# Mutating a minibinder against peptide-methionine (R)-S-oxide reductase

The binder covers a surface of peptide-methionine (R)-S-oxide reductase made mostly of loops, with some strand residues alongside. Aromatic and aliphatic side chains lie there among serines, threonines and charged groups.

Target sequence: MKQKINRSEEEWKKLLTPEQYAILREKKTEIPFTGELLRNDRPGVYSCGACGQEIFSSKNKFDSSSGWPSFYEVISNDRVELVIDDSYFMKRIEIQCSNCGSHLGHVFDDGPQSTGKRYCINSASLGFTEGSEKEKEKKNDK

Starting 82-residue minibinder: QSLSERELRRLIRRVLRHMERISGRKGMVELITEKDIDDMVEYVKEQAKKKGKDIKDLSFEEVYQFMFVFMQKNGLEQYLPQ

Predicted complex (target, then binder):
């Protein structure tokens, strides 16, 4: 899916902190175990830190011991773009926000039995909005 | 080499095996050379000194973080789990 937001890198630098810009736009990876959202267990929704698109639900977050936030499922497949990263000894699959193209992290096939997937996401690439997931599900059923 | 240094080498190898596990990449640890391990040991010792810590007191997470930074800066980023 093509990006919906067309914003210059100079505009992104003004909107994002230096850390956010480095990770979301320059594809840097945060140091493991440093993220504010790593051990966040509050119910709510994780959004793209650049554009605010909702990407992951707290219901799908799990502790992988990897040092980064991990999710076994996205809210909807249309929220992300999967990009093959064939630059090393094995292929990695990069996860980008479908709305703005920002780098979020990678997905692996070693996740929990429910989906078999582990979305390994930089904490600094996410925003979080606390709230009941059951209330959001009711709204979405309309 | 000191007992503390031998213990640090064992912890570094545990971190590498952990990185291999969470990346799903079989054989990664075999590609890390003894020179790479030696360089990691020296880097971790220097980082511990900067924090005023004895290397015997470093946690798994602390060593993992130091190794992550070292590997990014020293041409080993292809082995990192993310």
């Amino acid at each position: 899916m093509k990006q919906k937001i067309n914003r210059s890198e100079e505009e992104w630098k003004k909107l994002l902190t230096p850390e956010q810009y480095a990770i979301l736009r320059e594809k840097k990876t945060e140091i493991p175990f440093t993220g504010e959202l790593l051990r966040n267990d509050r119910p709510g929704v994780y959004s793209c830190g650049a554009c605010g698109q909702e990407i992951f639900s707290s219901k799908n977050k799990f502790d992988s011991s990897s040092g980064w936030p991990s999710f076994y499922e996205v809210i909807s497949n249309d929220r992300v773009e999967l990009v093959i990263d064939d630059s090393y000894f094995m292929k990695r699959i990069e996860i980008q926000c479908s709305n703005c193209g920002s780098h979020l992290g990678h997905v692996f096939d070693d996740g929990p039995q429910s989906t078999g997937k582990r979305y390994c996401i930089n904490s600094a690439s996410l925003g979080f909005t606390e709230g009941s997931e059951k209330e959001k599900e009711k709204k979405n059923d309309k | 080499q000191s007992l503390s240094e031998r213990e640090l080498r064992r912890l570094i190898r545990r971190v590498l095996r952990h990185m291999e596990r969470i990346s799903g990449r079989k054989g990664m640890v075999e590609l890390i050379t003894e020179k790479d391990i030696d360089d990691m040991v020296e880097y971790v010792k220097e980082q511990a000194k900067k924090k005023g810590k004895d290397i015997k007191d470093l946690s798994f997470e602390e060593v993992y973080q130091f190794m992550f930074v070292f590997m990014q800066k020293n041409g080993l980023e292809q082995y990192l789990p993310q």

All structures and outcomes here are computed, so each verdict rests on a predicted interface and not on an experiment. Mutations are always in the binder, and each mutant is made from, and compared with, the best design so far.

1. Phe68, in binder helix 3, rests against the target's Thr29, Ile31, Pro32 and Trp68. What does F68L do? It is predicted to impair binding severely, and is dropped. The mutant cannot be placed reliably on the target. Leucine is still hydrophobic, but probably cannot span this patch as the broad ring does.

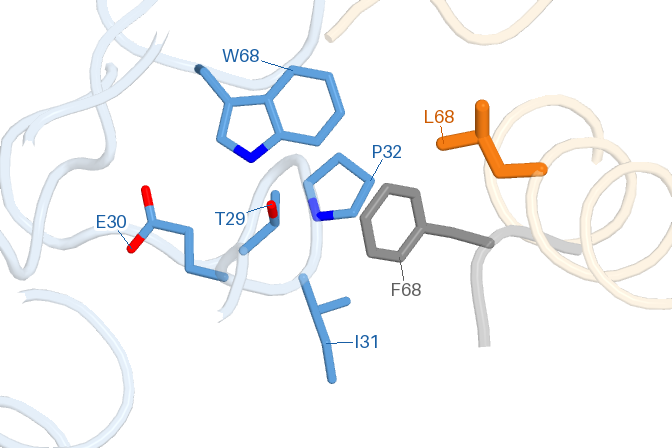
F68L beside target Thr29, Ile31, Pro32 and Trp68, with the old side chain gray, the new one orange and target residues blue. Throughout, dashed lines are the polar contacts of just the one model drawn; the description keeps to bonds found in a majority of the models.

2. Leu31, in a binder loop, has no lasting contact with the target. How does L31Y fare? Predicted binding is about the same, so leucine stays. Tyrosine finds no stable partner either, which suggests that the position lies outside the interface.

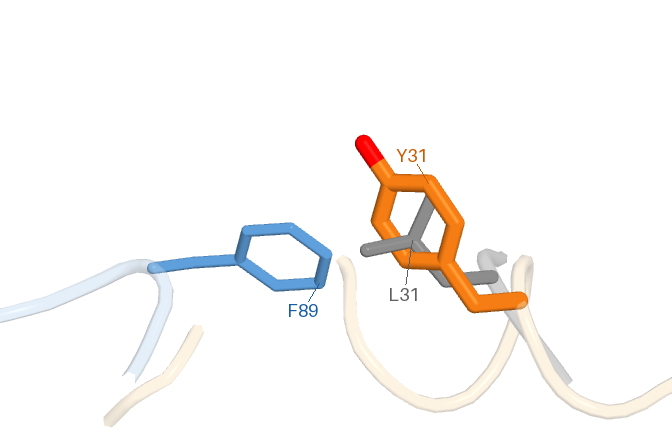
L31Y with target Phe89.

3. His18, in binder helix 1, lies against target Ser65 and hydrogen-bonds to its backbone. What follows from H18Y? The mutation is predicted to impair binding and is discarded. Tyrosine keeps the bond but loses the packing, perhaps because it is too long. Binder Arg25 also comes near target Arg92, a possible source of repulsion.

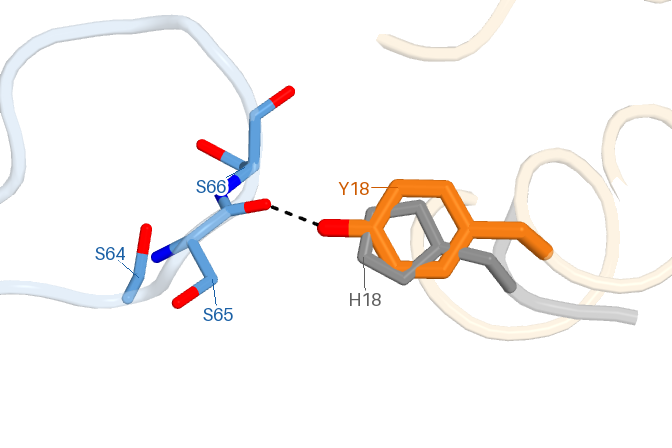
H18Y with target Ser64, Ser65 and Ser66.

4. Pro81, in the binder's tail, sits against target Trp68. What is the effect of P81I? Predicted binding is impaired, and proline remains. Isoleucine trades Trp68 for target Met90, Arg92 and Phe108. Its branching close to the backbone may suit the tail poorly, though the contacts alone do not explain the loss.

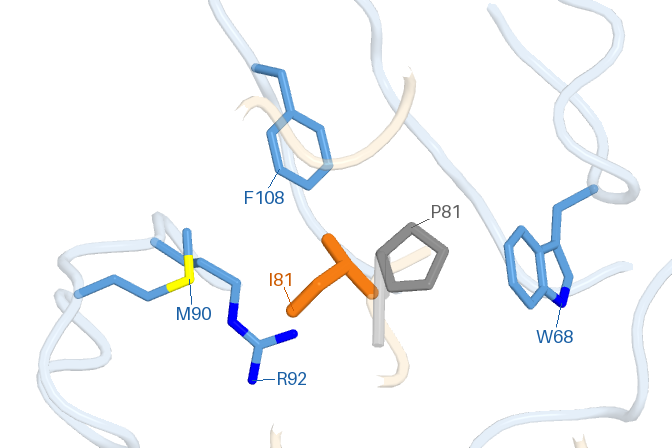
P81I among target Trp68, Met90, Arg92 and Phe108.

5. What if H18L replaces the histidine that packs and bonds with target Ser65? This is predicted to impair binding, so histidine stays. Leucine only grazes Ser65 and has no side-chain hydrogen bond to offer, while binder Arg25 again nears target Arg92. A compact polar ring seems to suit this serine-rich loop better than either replacement.

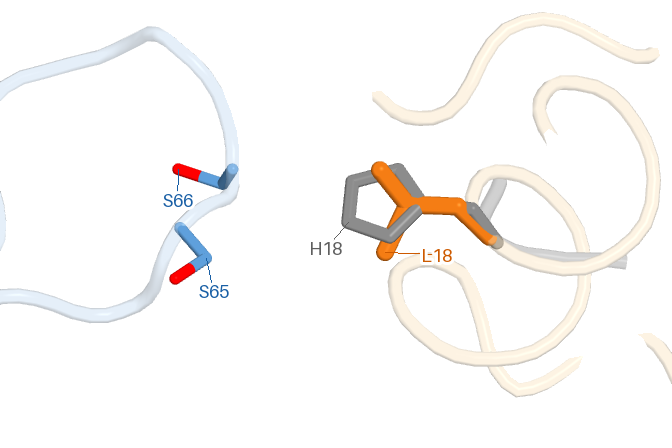
H18L with target Ser65 and Ser66.

6. Binder Val15 (helix 1) and Gly24 (loop) lack stable target contacts, while Gln65 (helix 3) touches target Ile31 and hydrogen-bonds to the Pro32 backbone. How do V15I, G24Q and Q65A act together? Predicted binding hardly changes, and none is kept. Ile15 stays unengaged, Gln24 reaches target Phe108 and Asp110, and Ala65 gives up the bond and most of the packing. A gain and a loss may cancel.

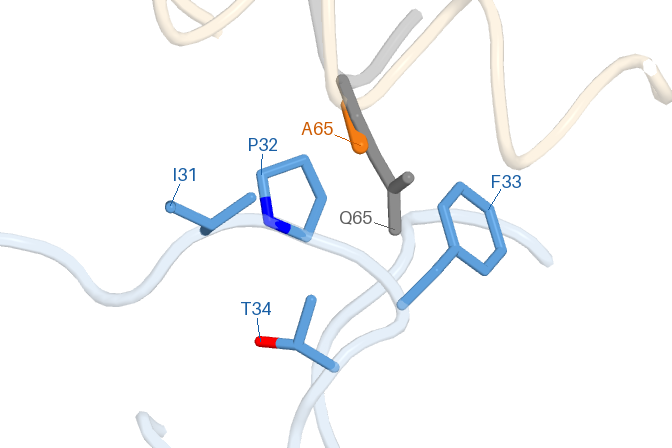
Q65A with target Ile31, Pro32, Phe33 and Thr34.

7. In binder helix 1, Arg21 brushes target Ser64, Ser65 and Asp110, while Ile22 meets target Ser66 and bonds through its backbone to target Arg118. Binder Tyr79, in the tail, has no regular partner. What comes of R21V, I22R and Y79M? The set is predicted to impair binding and is dropped. Val21 and Met79 make little or no contact. Arg22 forms a salt bridge with Asp110 but lies against the positive Arg118. Repulsion may outweigh the bridge, although no mutation is isolated.

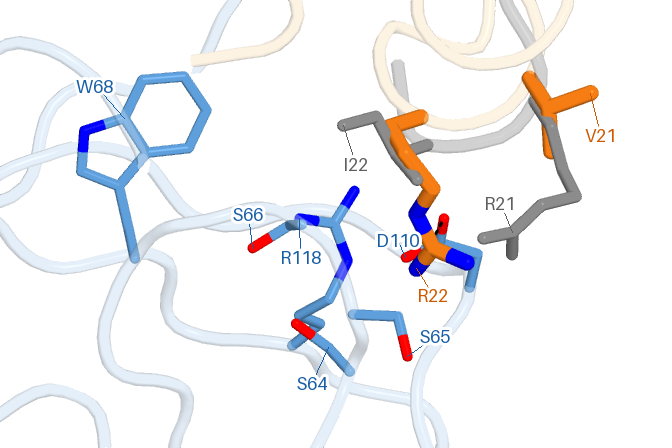
I22R and R21V with target Ser64, Ser65, Ser66, Asp110 and Arg118.

8. Binder Glu61, in helix 3, touches target Phe33 and forms a salt bridge with target Arg39, and binder Gln65 holds target Ile31 and Pro32. The binder's terminal Gln82 nestles against target Thr29, Trp68 and Cys120 and hydrogen-bonds to Asn122. What do E61S, Q65W and Q82H do? They are predicted to impair binding greatly, and all are discarded. No dependable arrangement of the complex emerges. Disturbing several polar anchors at once is a plausible cause.

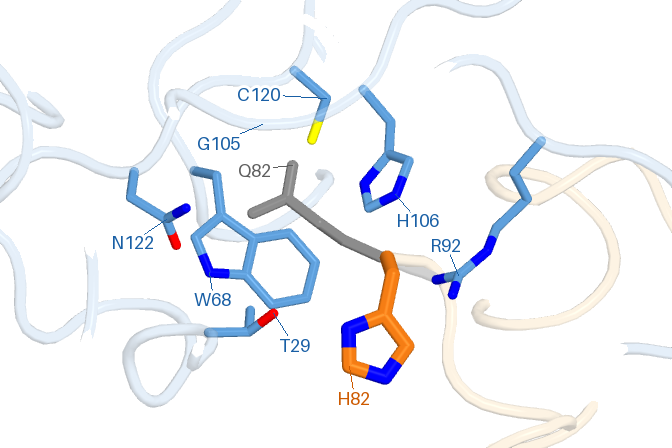
Q82H, laid onto the earlier design's pose, with target Thr29, Trp68, Cys120 and Asn122.

9. Binder loop residue Arg25 lies on target Met90. In the tail, Leu80 skims target Arg92 and Pro81 meets target Trp68. How does a mutant with R25Y, L80S and P81G fare? It is predicted to improve binding and becomes the best design so far. Tyr25 keeps the Met90 contact, while Ser80 and Gly81 touch the target only lightly. The Gln82 backbone gains a bond to target His106, and Phe68 reaches target Glu30, though His18 loses its Ser65 packing. Less positive charge near Arg92 or a more flexible tail could be responsible.

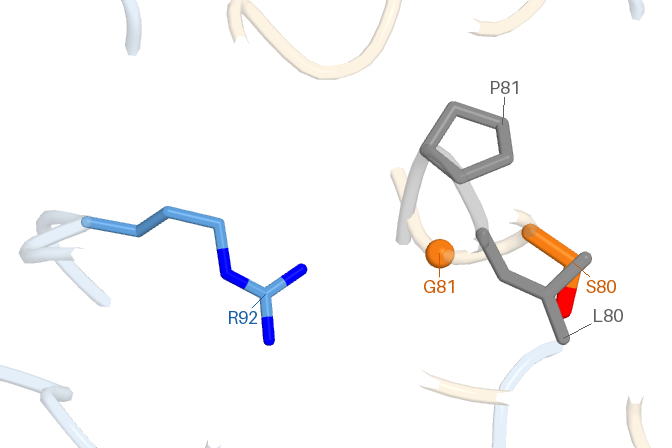
P81G and L80S near target Arg92, with the old binder laid onto the new pose.

10. Binder Ile22 now contacts target Ser66 and Trp68, with its backbone bonded to target Arg118. What does I22Y bring? Predicted binding is impaired, so isoleucine is retained. Tyrosine spreads over target Ser64, Ser65, Ser66 and Arg118 and bonds to the Ser64 backbone, but leaves Trp68. Binder Tyr64 also loses its bond to Ser66. As with arginine, a long side chain may fit less well despite touching more.

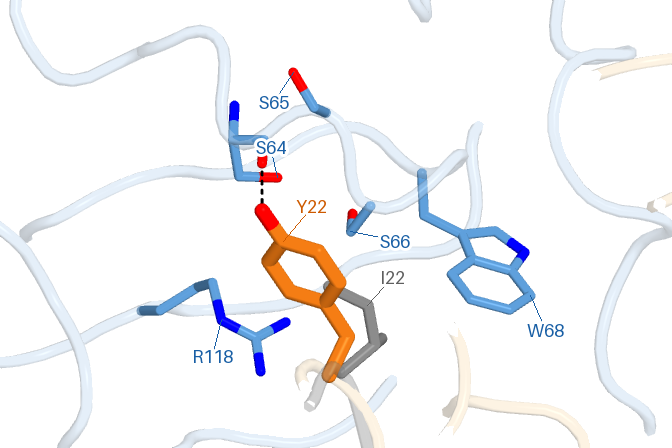
I22Y with target Ser64, Ser65, Ser66, Trp68 and Arg118.

11. Binder Tyr25 rests on target Met90, Phe68 covers target Thr29 through Pro32 and Trp68, and Gln82 bonds to target Arg92, His106 and Asn122. What happens with Y25R, F68H and Q82L? Together they are predicted to impair binding, and are set aside. Arg25 returns positive charge near Arg92, and His68 loses Glu30 and Trp68. Leu82 packs broadly and bonds through its backbone to target Thr29 and His103, but lacks the Asn122 bond. Any of these could contribute.

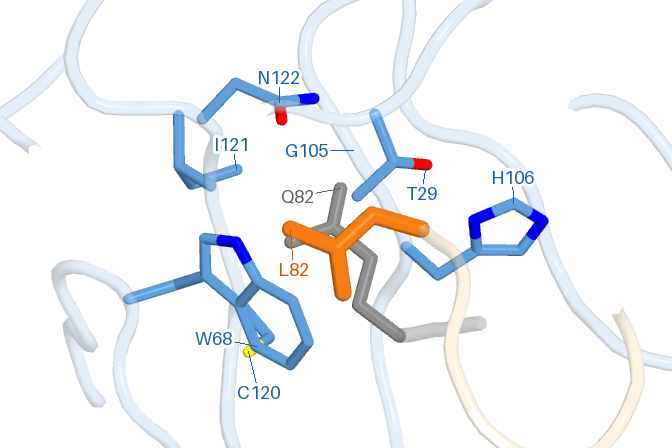
Q82L with target Thr29, Trp68, Cys120, Ile121 and Asn122.

12. Binder Gly81 makes only glancing contact with target Trp68 and Arg92. What does G81Y do? It leaves predicted binding essentially level, and glycine stays. Tyrosine lies against target Tyr88, Met90 and Arg92 without evident benefit. Bulk alone is therefore unlikely to explain the earlier isoleucine result.

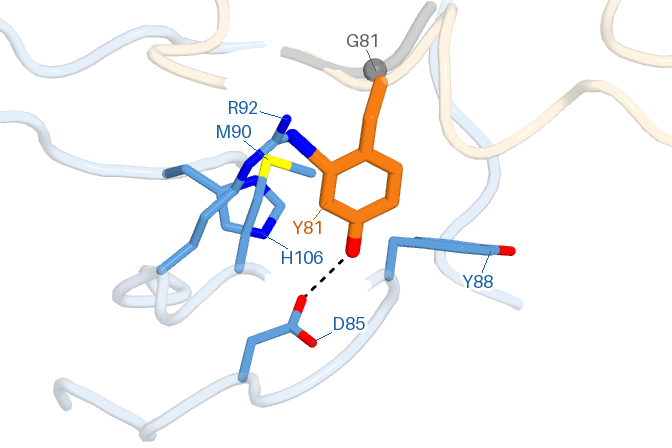
G81Y with target Tyr88, Met90 and Arg92.

13. Binder Gly24 still has no stable target contact. What does G24Q do alone? It is predicted to improve binding and is carried forward. Glutamine leans on target Phe108 and hydrogen-bonds to target Asp110, apparently suiting a spot that is part aromatic and part acidic. This suggests that its companions in mutant 6, most likely Q65A, masked a gain.

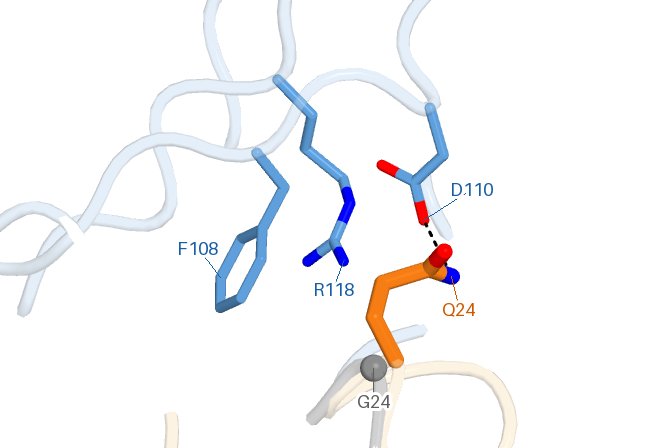
G24Q with target Phe108, Asp110 and Arg118.

14. Tyr64, in binder helix 3, presses against target Pro32 and Phe33. What results from Y64N? The mutation is predicted to improve binding and joins the best design so far. Asparagine keeps only Phe33, while binder His18 exchanges its Ser65 bond for packing against target Ser66. The smaller residue may let the helices settle differently, but the contacts give no clear explanation.

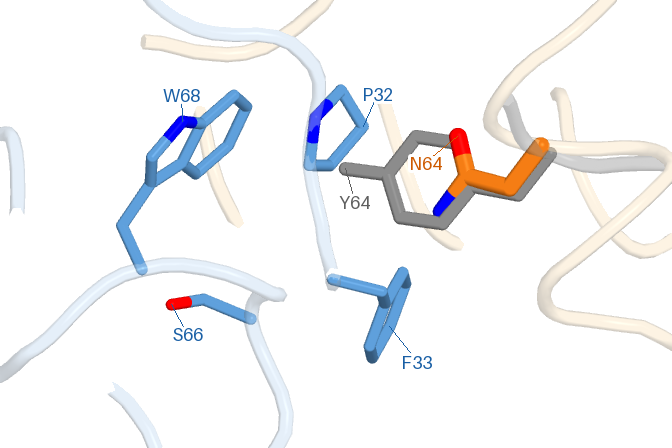
Y64N with target Pro32, Phe33, Ser66 and Trp68.

15. Val69, in binder helix 3, touches target Ile31. How does V69I compare? Binding is predicted to be much the same, so valine remains. Isoleucine meets the same partner, and its extra carbon seems to add little.

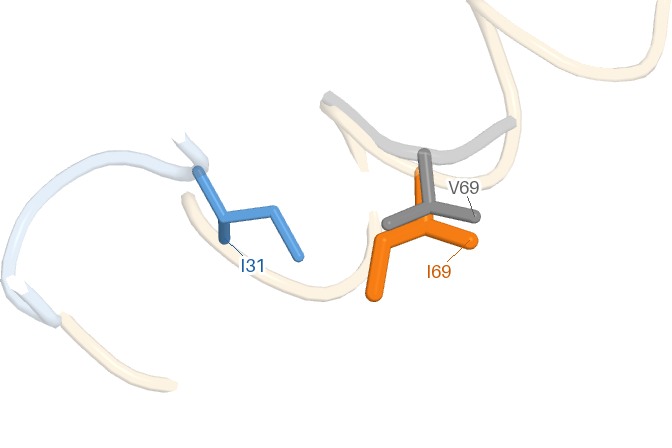
V69I beside target Ile31.

16. Ser23, in binder helix 1, just reaches target Phe108. What is the effect of S23F? It is predicted to impair binding and is not kept. The ring settles against target Trp68, where it may crowd a surface that the binder already uses.

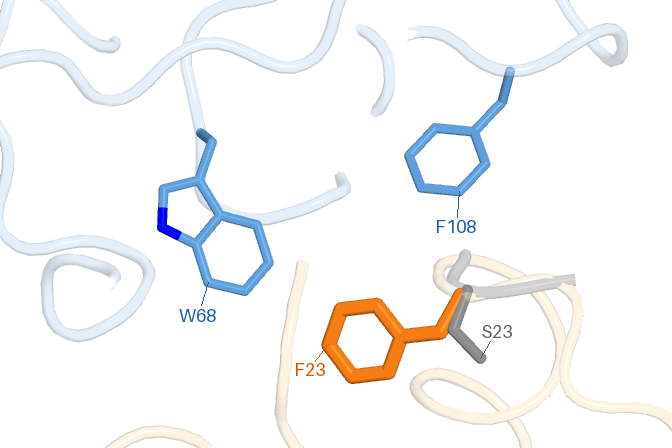
S23F with target Trp68 and Phe108.

17. Ile37, in binder helix 2, makes no persistent target contact. What about I37V? Predicted binding is practically unaffected, and isoleucine stays. Valine is equally unengaged, presumably because the position is remote from the interface.

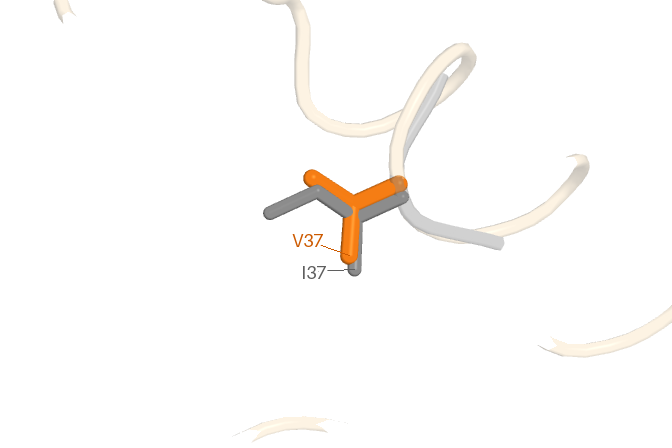
I37V, with no target residue near enough to draw.

18. Binder Glu61 still lies on target Phe33 and pairs with target Arg39. What does E61P do? This mutation is predicted to impair binding, so glutamate stays. Proline keeps the Phe33 contact but loses the salt bridge, and binder Gln65 loses its bond to target Pro32. Both the missing charge and a distortion of helix 3 could matter.

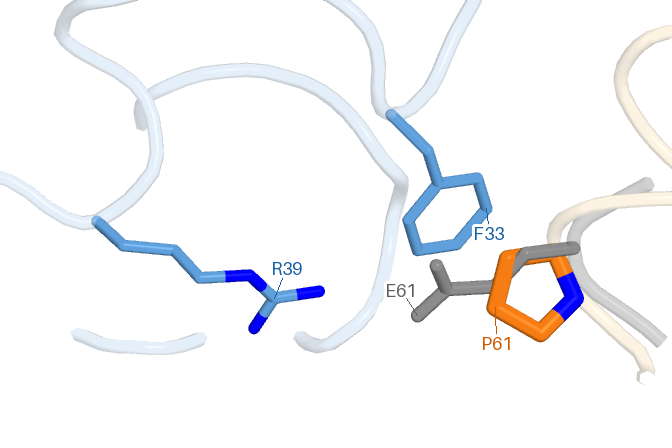
E61P with target Phe33 and Arg39.

The best design overall is mutant 14, which carries G24Q, R25Y, Y64N, L80S and P81G and is predicted to bind far better than the start.

Final sequence: QSLSERELRRLIRRVLRHMERISQYKGMVELITEKDIDDMVEYVKEQAKKKGKDIKDLSFEEVNQFMFVFMQKNGLEQYSGQ

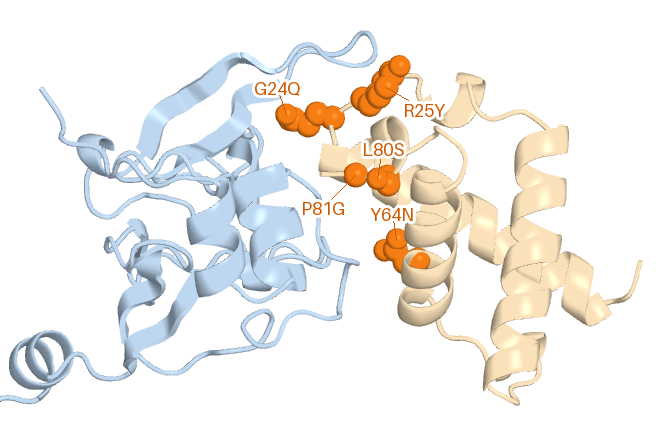
The final complex, with the target pale blue, the binder pale orange and side chains that differ from the start as orange spheres.

In binder helix 3, the predictions favor a broad hydrophobic ring at 68 over target Thr29 through Pro32, with valine or isoleucine at 69. They also favor glutamate at 61 facing target Arg39, asparagine over tyrosine at 64, and probably glutamine at 65 for the target's Pro32 backbone.

Around helix 1, they favor histidine at 18, a compact hydrophobic residue at 22, a small one at 23, and glutamine at 24 against target Phe108 and Asp110. Binder Tyr25 and a flexible tail ending in Gln82 are supported only by combined mutations. The changes to avoid are leucine at 18 or 68, large side chains at 18, 22 or 23, proline at 61, isoleucine at 81, and probably positive charge near target Arg92 or Arg118.